Q: The target is a putative NUDIX hydrolase.

Target sequence: MTGAVRAVRSREVYRNPWMSVREDDIVHADGSPGSYGVVTKPDYALIIPRDNGLLHLVEQYRYPVGGRFWEFPQGSWPADAAGGAADLLARTELAEETGLRAGRLTPLGRIHVAYGYASQGCHVFLAEQLTAGRSQRERTESDMRQRAVDAAGWADLVGSGRITDAATLAAYTLLRMYDSGTRQPMPEGAESCTW

Starting minibinder: SKLTEGDQKIAKHEFRKMVMRKKKPDDDLDLDAVENLIAIVVEMYGDPEQELDLVGKVRGAGSAEEALEIYEDFLEKNR

The two are predicted to dock like this:
Amino acid sequence: MTGAVRAVRSREVYRNPWMSVREDDIVHADGSPGSYGVVTKPDYALIIPRDNGLLHLVEQYRYPVGGRFWEFPQGSWPADAAGGAADLLARTELAEETGLRAGRLTPLGRIHVAYGYASQGCHVFLAEQLTAGRSQRERTESDMRQRAVDAAGWADLVGSGRITDAATLAAYTLLRMYDSGTRQPMPEGAESCTW
Amino acid sequence: SKLTEGDQKIAKHEFRKMVMRKKKPDDDLDLDAVENLIAIVVEMYGDPEQELDLVGKVRGAGSAEEALEIYEDFLEKNR
């Protein structure tokens, strides 16, 4: 079921190999007409590689914002691969970007990254029991830099603006909640969690 | 287990990305990277004996296109 706002007509106004944009004629809850632009892109997987309390990050250039930033490894489903297994995507993207293989891969949830205008989701995974790939040779990617950080290193990168990817920041939040378990001790006297 | 059509598309896409990538202008395939991808797919979907044979065939490929064709044949056999 749609919410209070509903589409009455849609048209695609732009398409390239990576995304499409549609414009919907909509009716607001009060019956007034409007329009809404929606960007459609394939979902992607984001992988948090963790080893001995360290988190592995990659740095790459991001053309739309004109800079290099640290982020968790991530990659999209191909446009025509709806229904492909998320853990296959996560494992292959992790290996591609870092050369690492996970012994354990834990889904942490699906989040939206810009849902005011885009329907794309991000599937967050925790990767643990990390090993170098099957190759005998070192697998550091020459077109990406890698770094392993502890909590202080993470805080330094966030505080200095070196981590600015919303999905990476949100993934860290999901990791912290996962590490705390599904329930936290309630404050004395509270009937429900303040959050 | 068997590869679904969606899984096959993921595997092809990721392998294509890696075989088209070079560390240096005149390098052959990045064999370490492609071997990791082969190992993942074989572990999830294939027979462990297929990994050595597939790696050997990909190492012997004369081009990225030949390597991709070899890999796609493997994926098809595991549908």

A: All structures and binding effects discussed here are computed, not measured.

Q: What does L37S, in the binder's second helix, do?

A: Predicted affinity decreases. Leu37 rests against target Thr92, whereas serine finds no lasting partner, probably because it is too short.

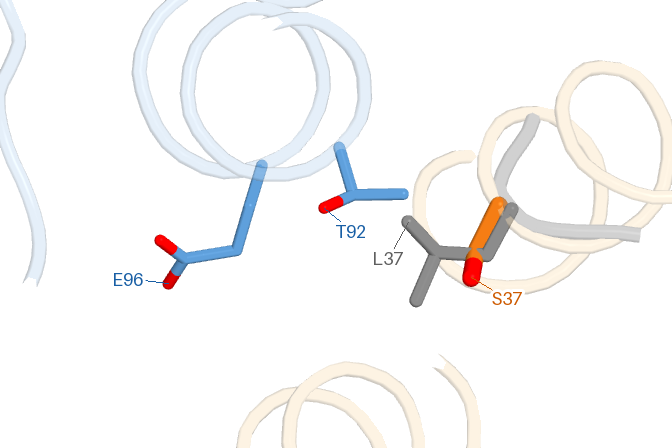
L37S near target Thr92 and Glu96, with the old side chain gray, the new one orange and target residues blue. The close-ups each come from a single predicted structure, whose polar contacts are dashed; some don't hold up in repeat predictions, and the text doesn't count them.

Q: And D32T, in the same helix?

A: Predicted affinity is essentially unchanged. Asp32 hydrogen-bonds to target Ser135 and touches Arg139, while threonine lies against target Arg137 instead. The trade appears even, and the starting sequence remains the working design.

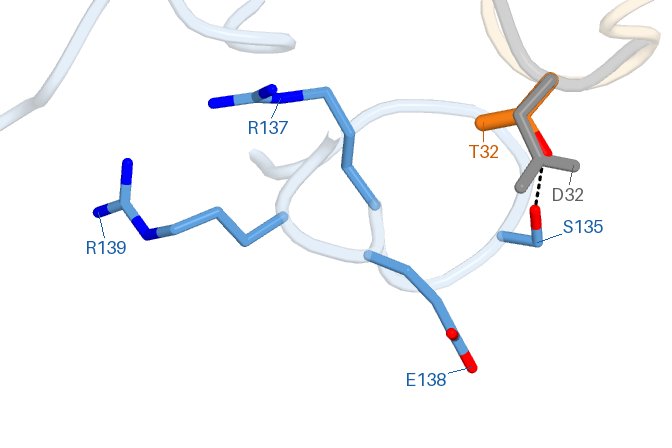
D32T with target Ser135, Arg137 and Arg139.

Q: What about M44R, farther along that helix?

A: Predicted affinity holds level, so methionine stays. Arginine preserves its contact with target Leu88 and adds a salt bridge to target Asp87. Losses elsewhere, including binder Tyr45's contact with that leucine, may offset the gain.

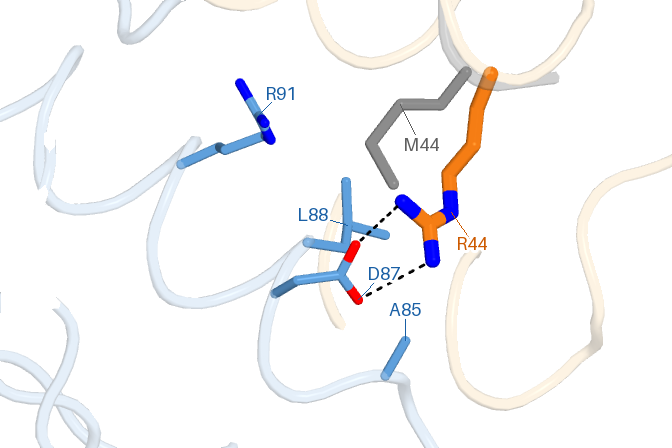
M44R with target Asp87, Leu88 and Arg91.

Q: And the opposite charge, M44E?

A: This time predicted affinity decreases. Glutamate gives up target Leu88 and settles against nothing else. Methionine and arginine both reach that leucine, suggesting that a long, partly nonpolar side chain is what counts.

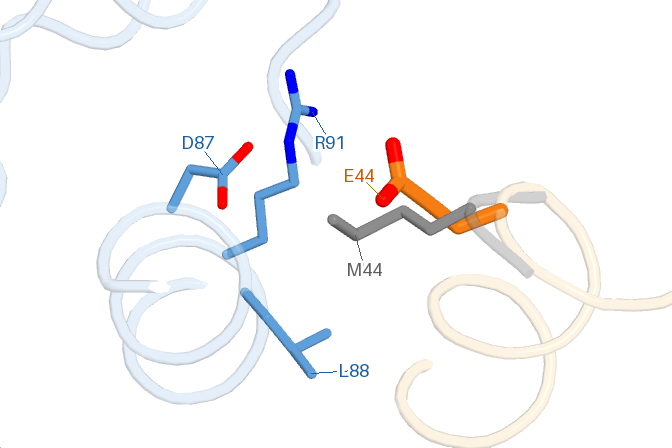
M44E with target Asp87, Leu88 and Arg91.

Q: How does H13W, in the first helix, fare?

A: It decreases predicted affinity. Either ring sits against target Pro78, but with tryptophan, binder Asp7 loses its hydrogen bond to the backbone of target Ala85. The larger ring may nudge the helix out of place.

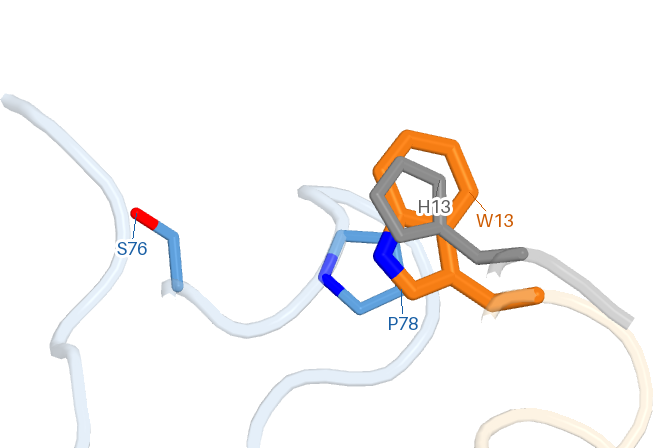
H13W beside target Ser76 and Pro78.

Q: Back at binder position 37, what does L37H give?

A: There is no real change in predicted affinity, and leucine stays. Histidine only grazes target Thr92, yet it is tolerated where serine is not, perhaps because it fills more of leucine's space.

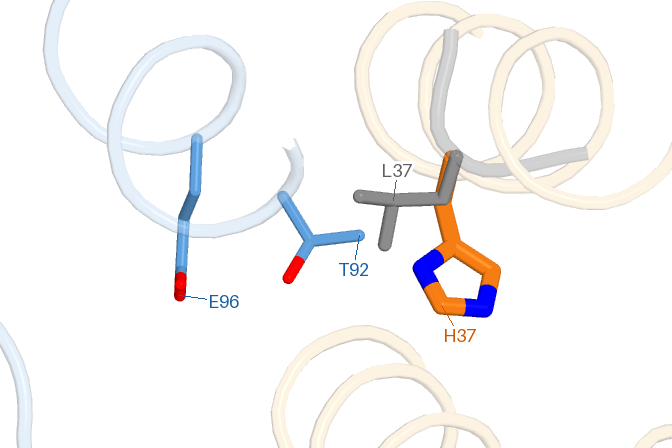
L37H near target Thr92 and Glu96.

Q: What happens with A39I, in the second helix?

A: Predicted affinity increases, and this becomes the working design. Alanine scarcely reaches target Arg101, whereas isoleucine lies against it, plausibly suiting the hydrocarbon part of that side chain. Binder Asn36 also gains hydrogen bonds to target Arg101 and the Gly99 backbone, although binder Glu43 and Glu51 lose salt bridges.

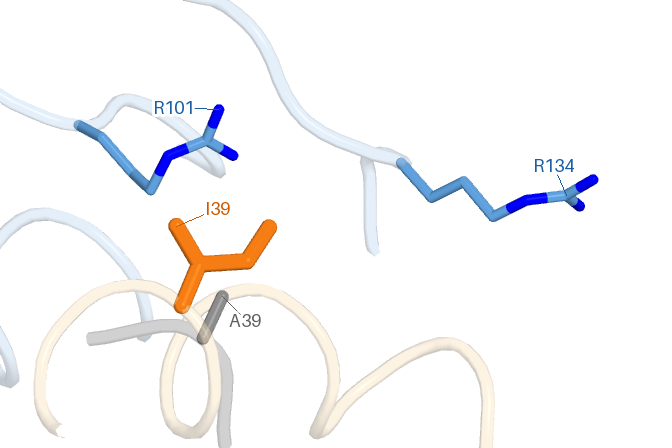
A39I with target Arg101 and Arg134.

Q: Suppose that position takes a charge, with I39E?

A: Predicted affinity decreases sharply, so isoleucine stays. Glutamate forms salt bridges with target Arg101 and Arg134, but these apparently cannot replace nonpolar packing, perhaps because stripping water from charges is costly. Binder Asp7 also loses its hold on target Ala85 and Leu88.

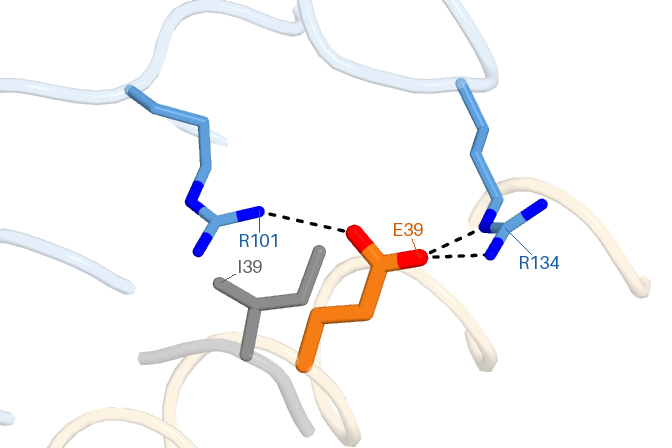
I39E with target Arg101 and Arg134.

Q: What about D30V, in the loop before the second helix?

A: The substitution decreases predicted affinity. Neither residue touches the target consistently, so direct contacts do not explain this. Elsewhere, some contacts form and others break.

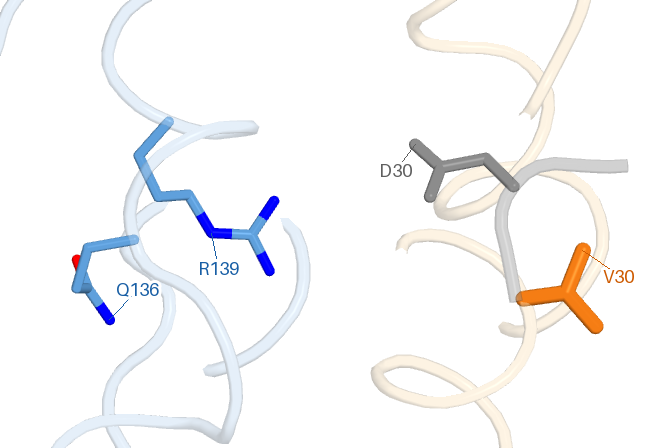
D30V near target Gln136 and Arg139.

Q: And I40N, within the second helix?

A: There is a large decrease in predicted affinity. Ile40 nestles against target Arg91, Thr92 and Arg101, and a polar amide probably suits that site poorly. The new design cannot be placed reliably on the target, so its contacts are uncertain.

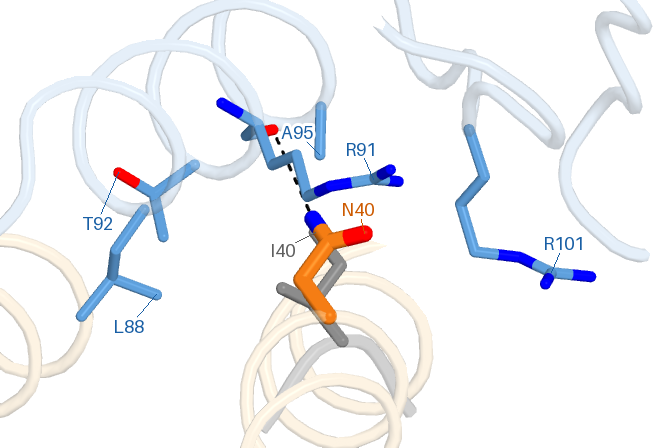
I40N with target Arg91, Thr92 and Arg101.

Q: How does K23F, in the loop after the first helix, turn out?

A: Predicted affinity decreases. Lys23 forms a salt bridge with target Glu141, while phenylalanine has no stable contact. Losing the charge pair is the likely cost.

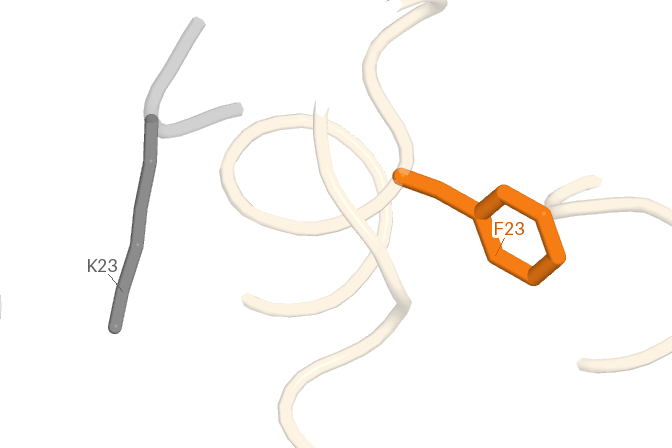
K23F, with the old binder laid onto the new pose and no target residue close enough to draw.

Q: What does D7L do, early in the first helix?

A: It decreases predicted affinity steeply. Asp7 hydrogen-bonds to the backbone of target Ala85 and touches Leu88. Leucine meets that alanine, but its side chain cannot form the bond. Binder Lys9 also loses its hydrogen bond to the backbone of target Asp80, suggesting that this end of the helix loosens.

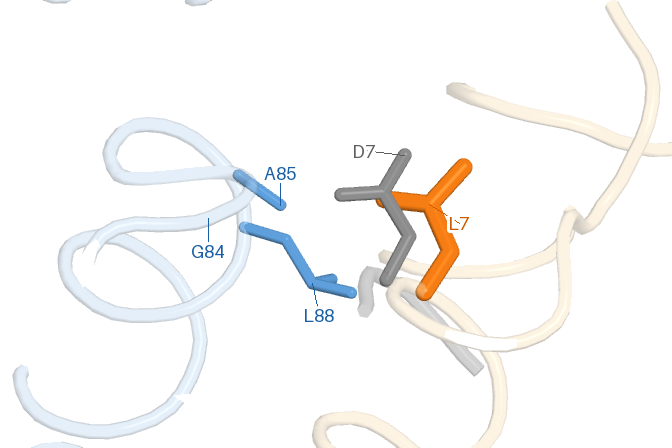
D7L with target Gly84, Ala85 and Leu88.

Q: And M18K, toward that helix's other end?

A: Predicted affinity decreases greatly. Both side chains lie against target Glu96, and lysine forms no salt bridge despite its opposite charge. Binder Asp7 loses its bond to the target backbone, which may contribute, but the local contacts offer little explanation.

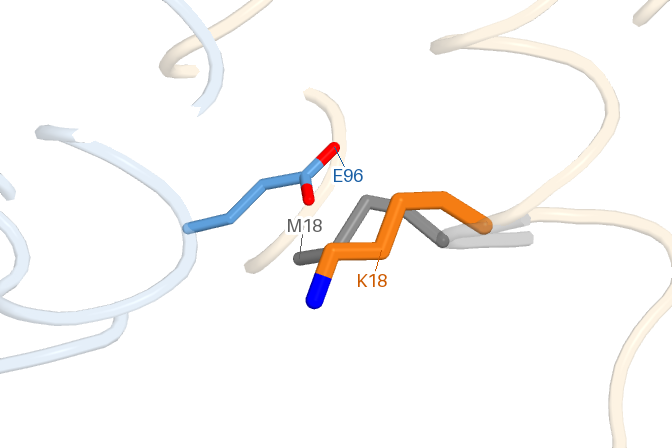
M18K beside target Glu96.

Q: What comes of E14F, in the same helix?

A: Predicted affinity increases, and the substitution joins A39I in the working design. Glu14 touches target Thr92 but sits near the like charges of target Glu93 and Glu96. Phenylalanine spreads across these residues and target Pro78 and Leu89. Less repulsion and broader packing probably both help, even though binder Lys17 loses its salt bridge to target Glu93.

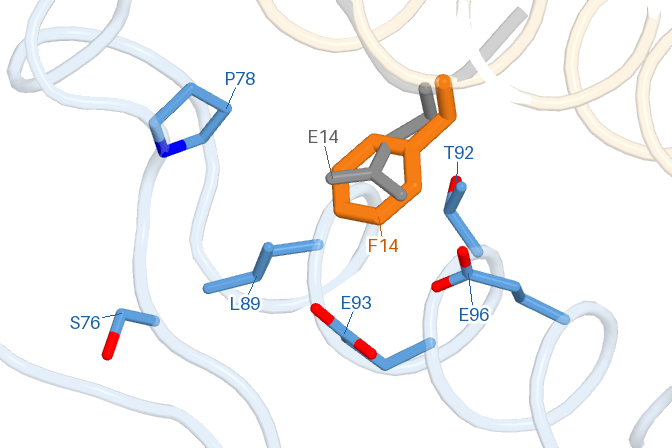
E14F among target Pro78, Leu89, Thr92, Glu93 and Glu96.

Q: What if F14N follows?

A: That decreases predicted affinity, so phenylalanine stays. Asparagine hydrogen-bonds to target Thr92 but lacks the ring's wider contacts. Since both residues are neutral, the ring seems to offer more than the removal of a charge.

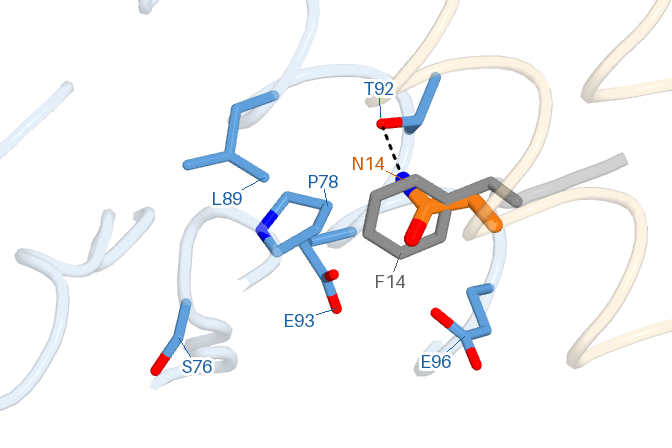
F14N among target Pro78, Leu89, Thr92, Glu93 and Glu96.

Q: How about Y71F, in the fourth helix?

A: Predicted affinity increases, and the working design takes on Phe71. Neither ring has a lasting target contact, so the cause is unclear. Binder Glu35 gains a salt bridge with target Arg134, which hints at an indirect effect, though binder Asp32 also comes near the like charge of target Glu138.

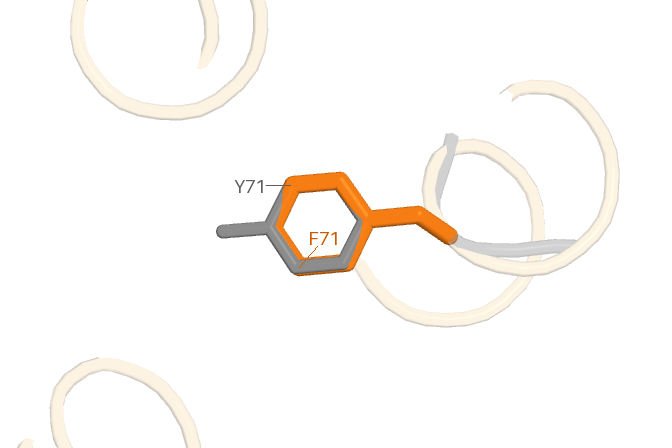
Y71F, with no target residue close enough to draw.

Q: And N36E, in the second helix?

A: Predicted affinity stays about the same, and asparagine is kept. Asn36 hydrogen-bonds to the target's Arg101, Ser135 and Gly99 backbone. Glutamate exchanges those bonds for a salt bridge with the same arginine, apparently of similar worth.

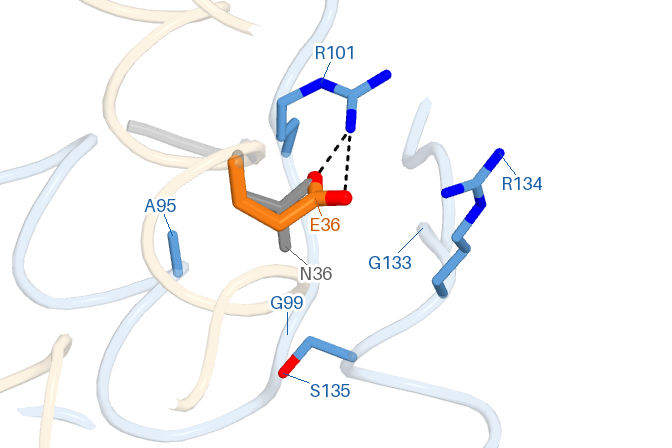
N36E with target Gly99, Arg101 and Ser135.

Q: Returning to the first helix, what does D7M do?

A: A large decrease in predicted affinity follows. Methionine touches target Ala85 and Leu88 but lacks aspartate's hydrogen bond to the backbone. As with leucine, nonpolar contact seems a poor substitute for that bond.

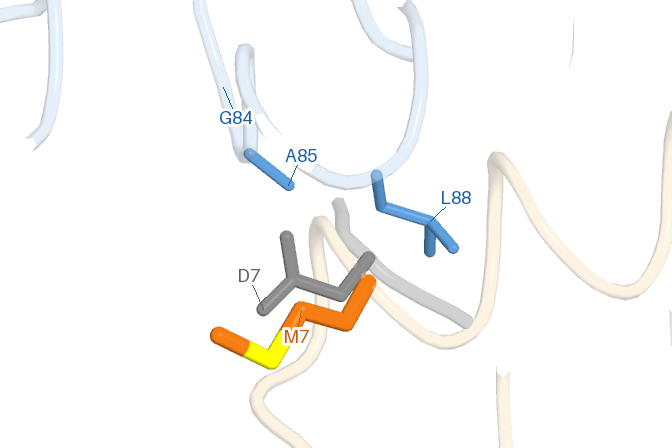
D7M with target Gly84, Ala85 and Leu88.

Q: Which design is best overall?

A: It is the working design carrying E14F, A39I and Y71F. Its predicted affinity is far above that of the starting sequence, and its interface is modelled with confidence.

Final sequence: SKLTEGDQKIAKHFFRKMVMRKKKPDDDLDLDAVENLIIIVVEMYGDPEQELDLVGKVRGAGSAEEALEIFEDFLEKNR

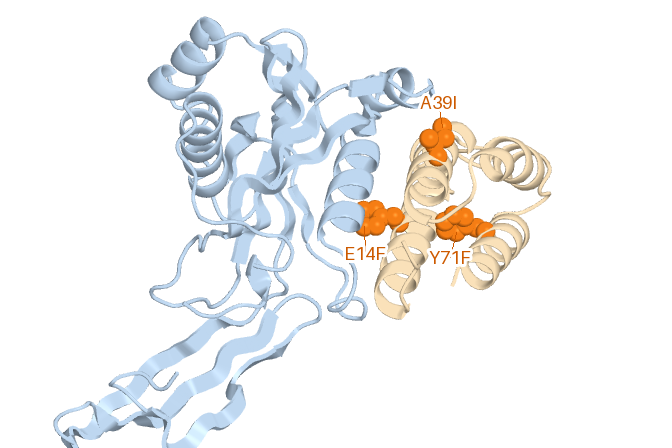
The whole final complex, with the target pale blue, the binder pale orange and the side chains changed by E14F, A39I and Y71F as orange spheres.

Q: So what does this target want from a binder?

A: The predictions favor an interface carried by the binder's first two helices. On the first, they favor Asp7 for its bond to the backbone of target Ala85, and Phe14 for covering the target surface around Leu89 and Thr92 without adding negative charge beside Glu93 and Glu96. Binder His13 is preferred to tryptophan, and Met18 to lysine.

On the second helix, they favor nonpolar Ile39 and Ile40 against target Arg101 and its surroundings, some bulk at position 37, and a side chain at 44 that reaches target Leu88. Binder positions 32 and 36 tolerate the polar alternatives tried. Outside these helices, binder Lys23, Asp30 and Phe71 are preferred, the latter two for unclear reasons.

The predictions argue against nonpolar replacements for binder Asp7, and against trading packed side chains for asparagine at 14 or 40, serine at 37, or glutamate at 39 or 44. A new salt bridge or hydrogen bond does not by itself promise higher predicted affinity, so it should be weighed against the packing it replaces.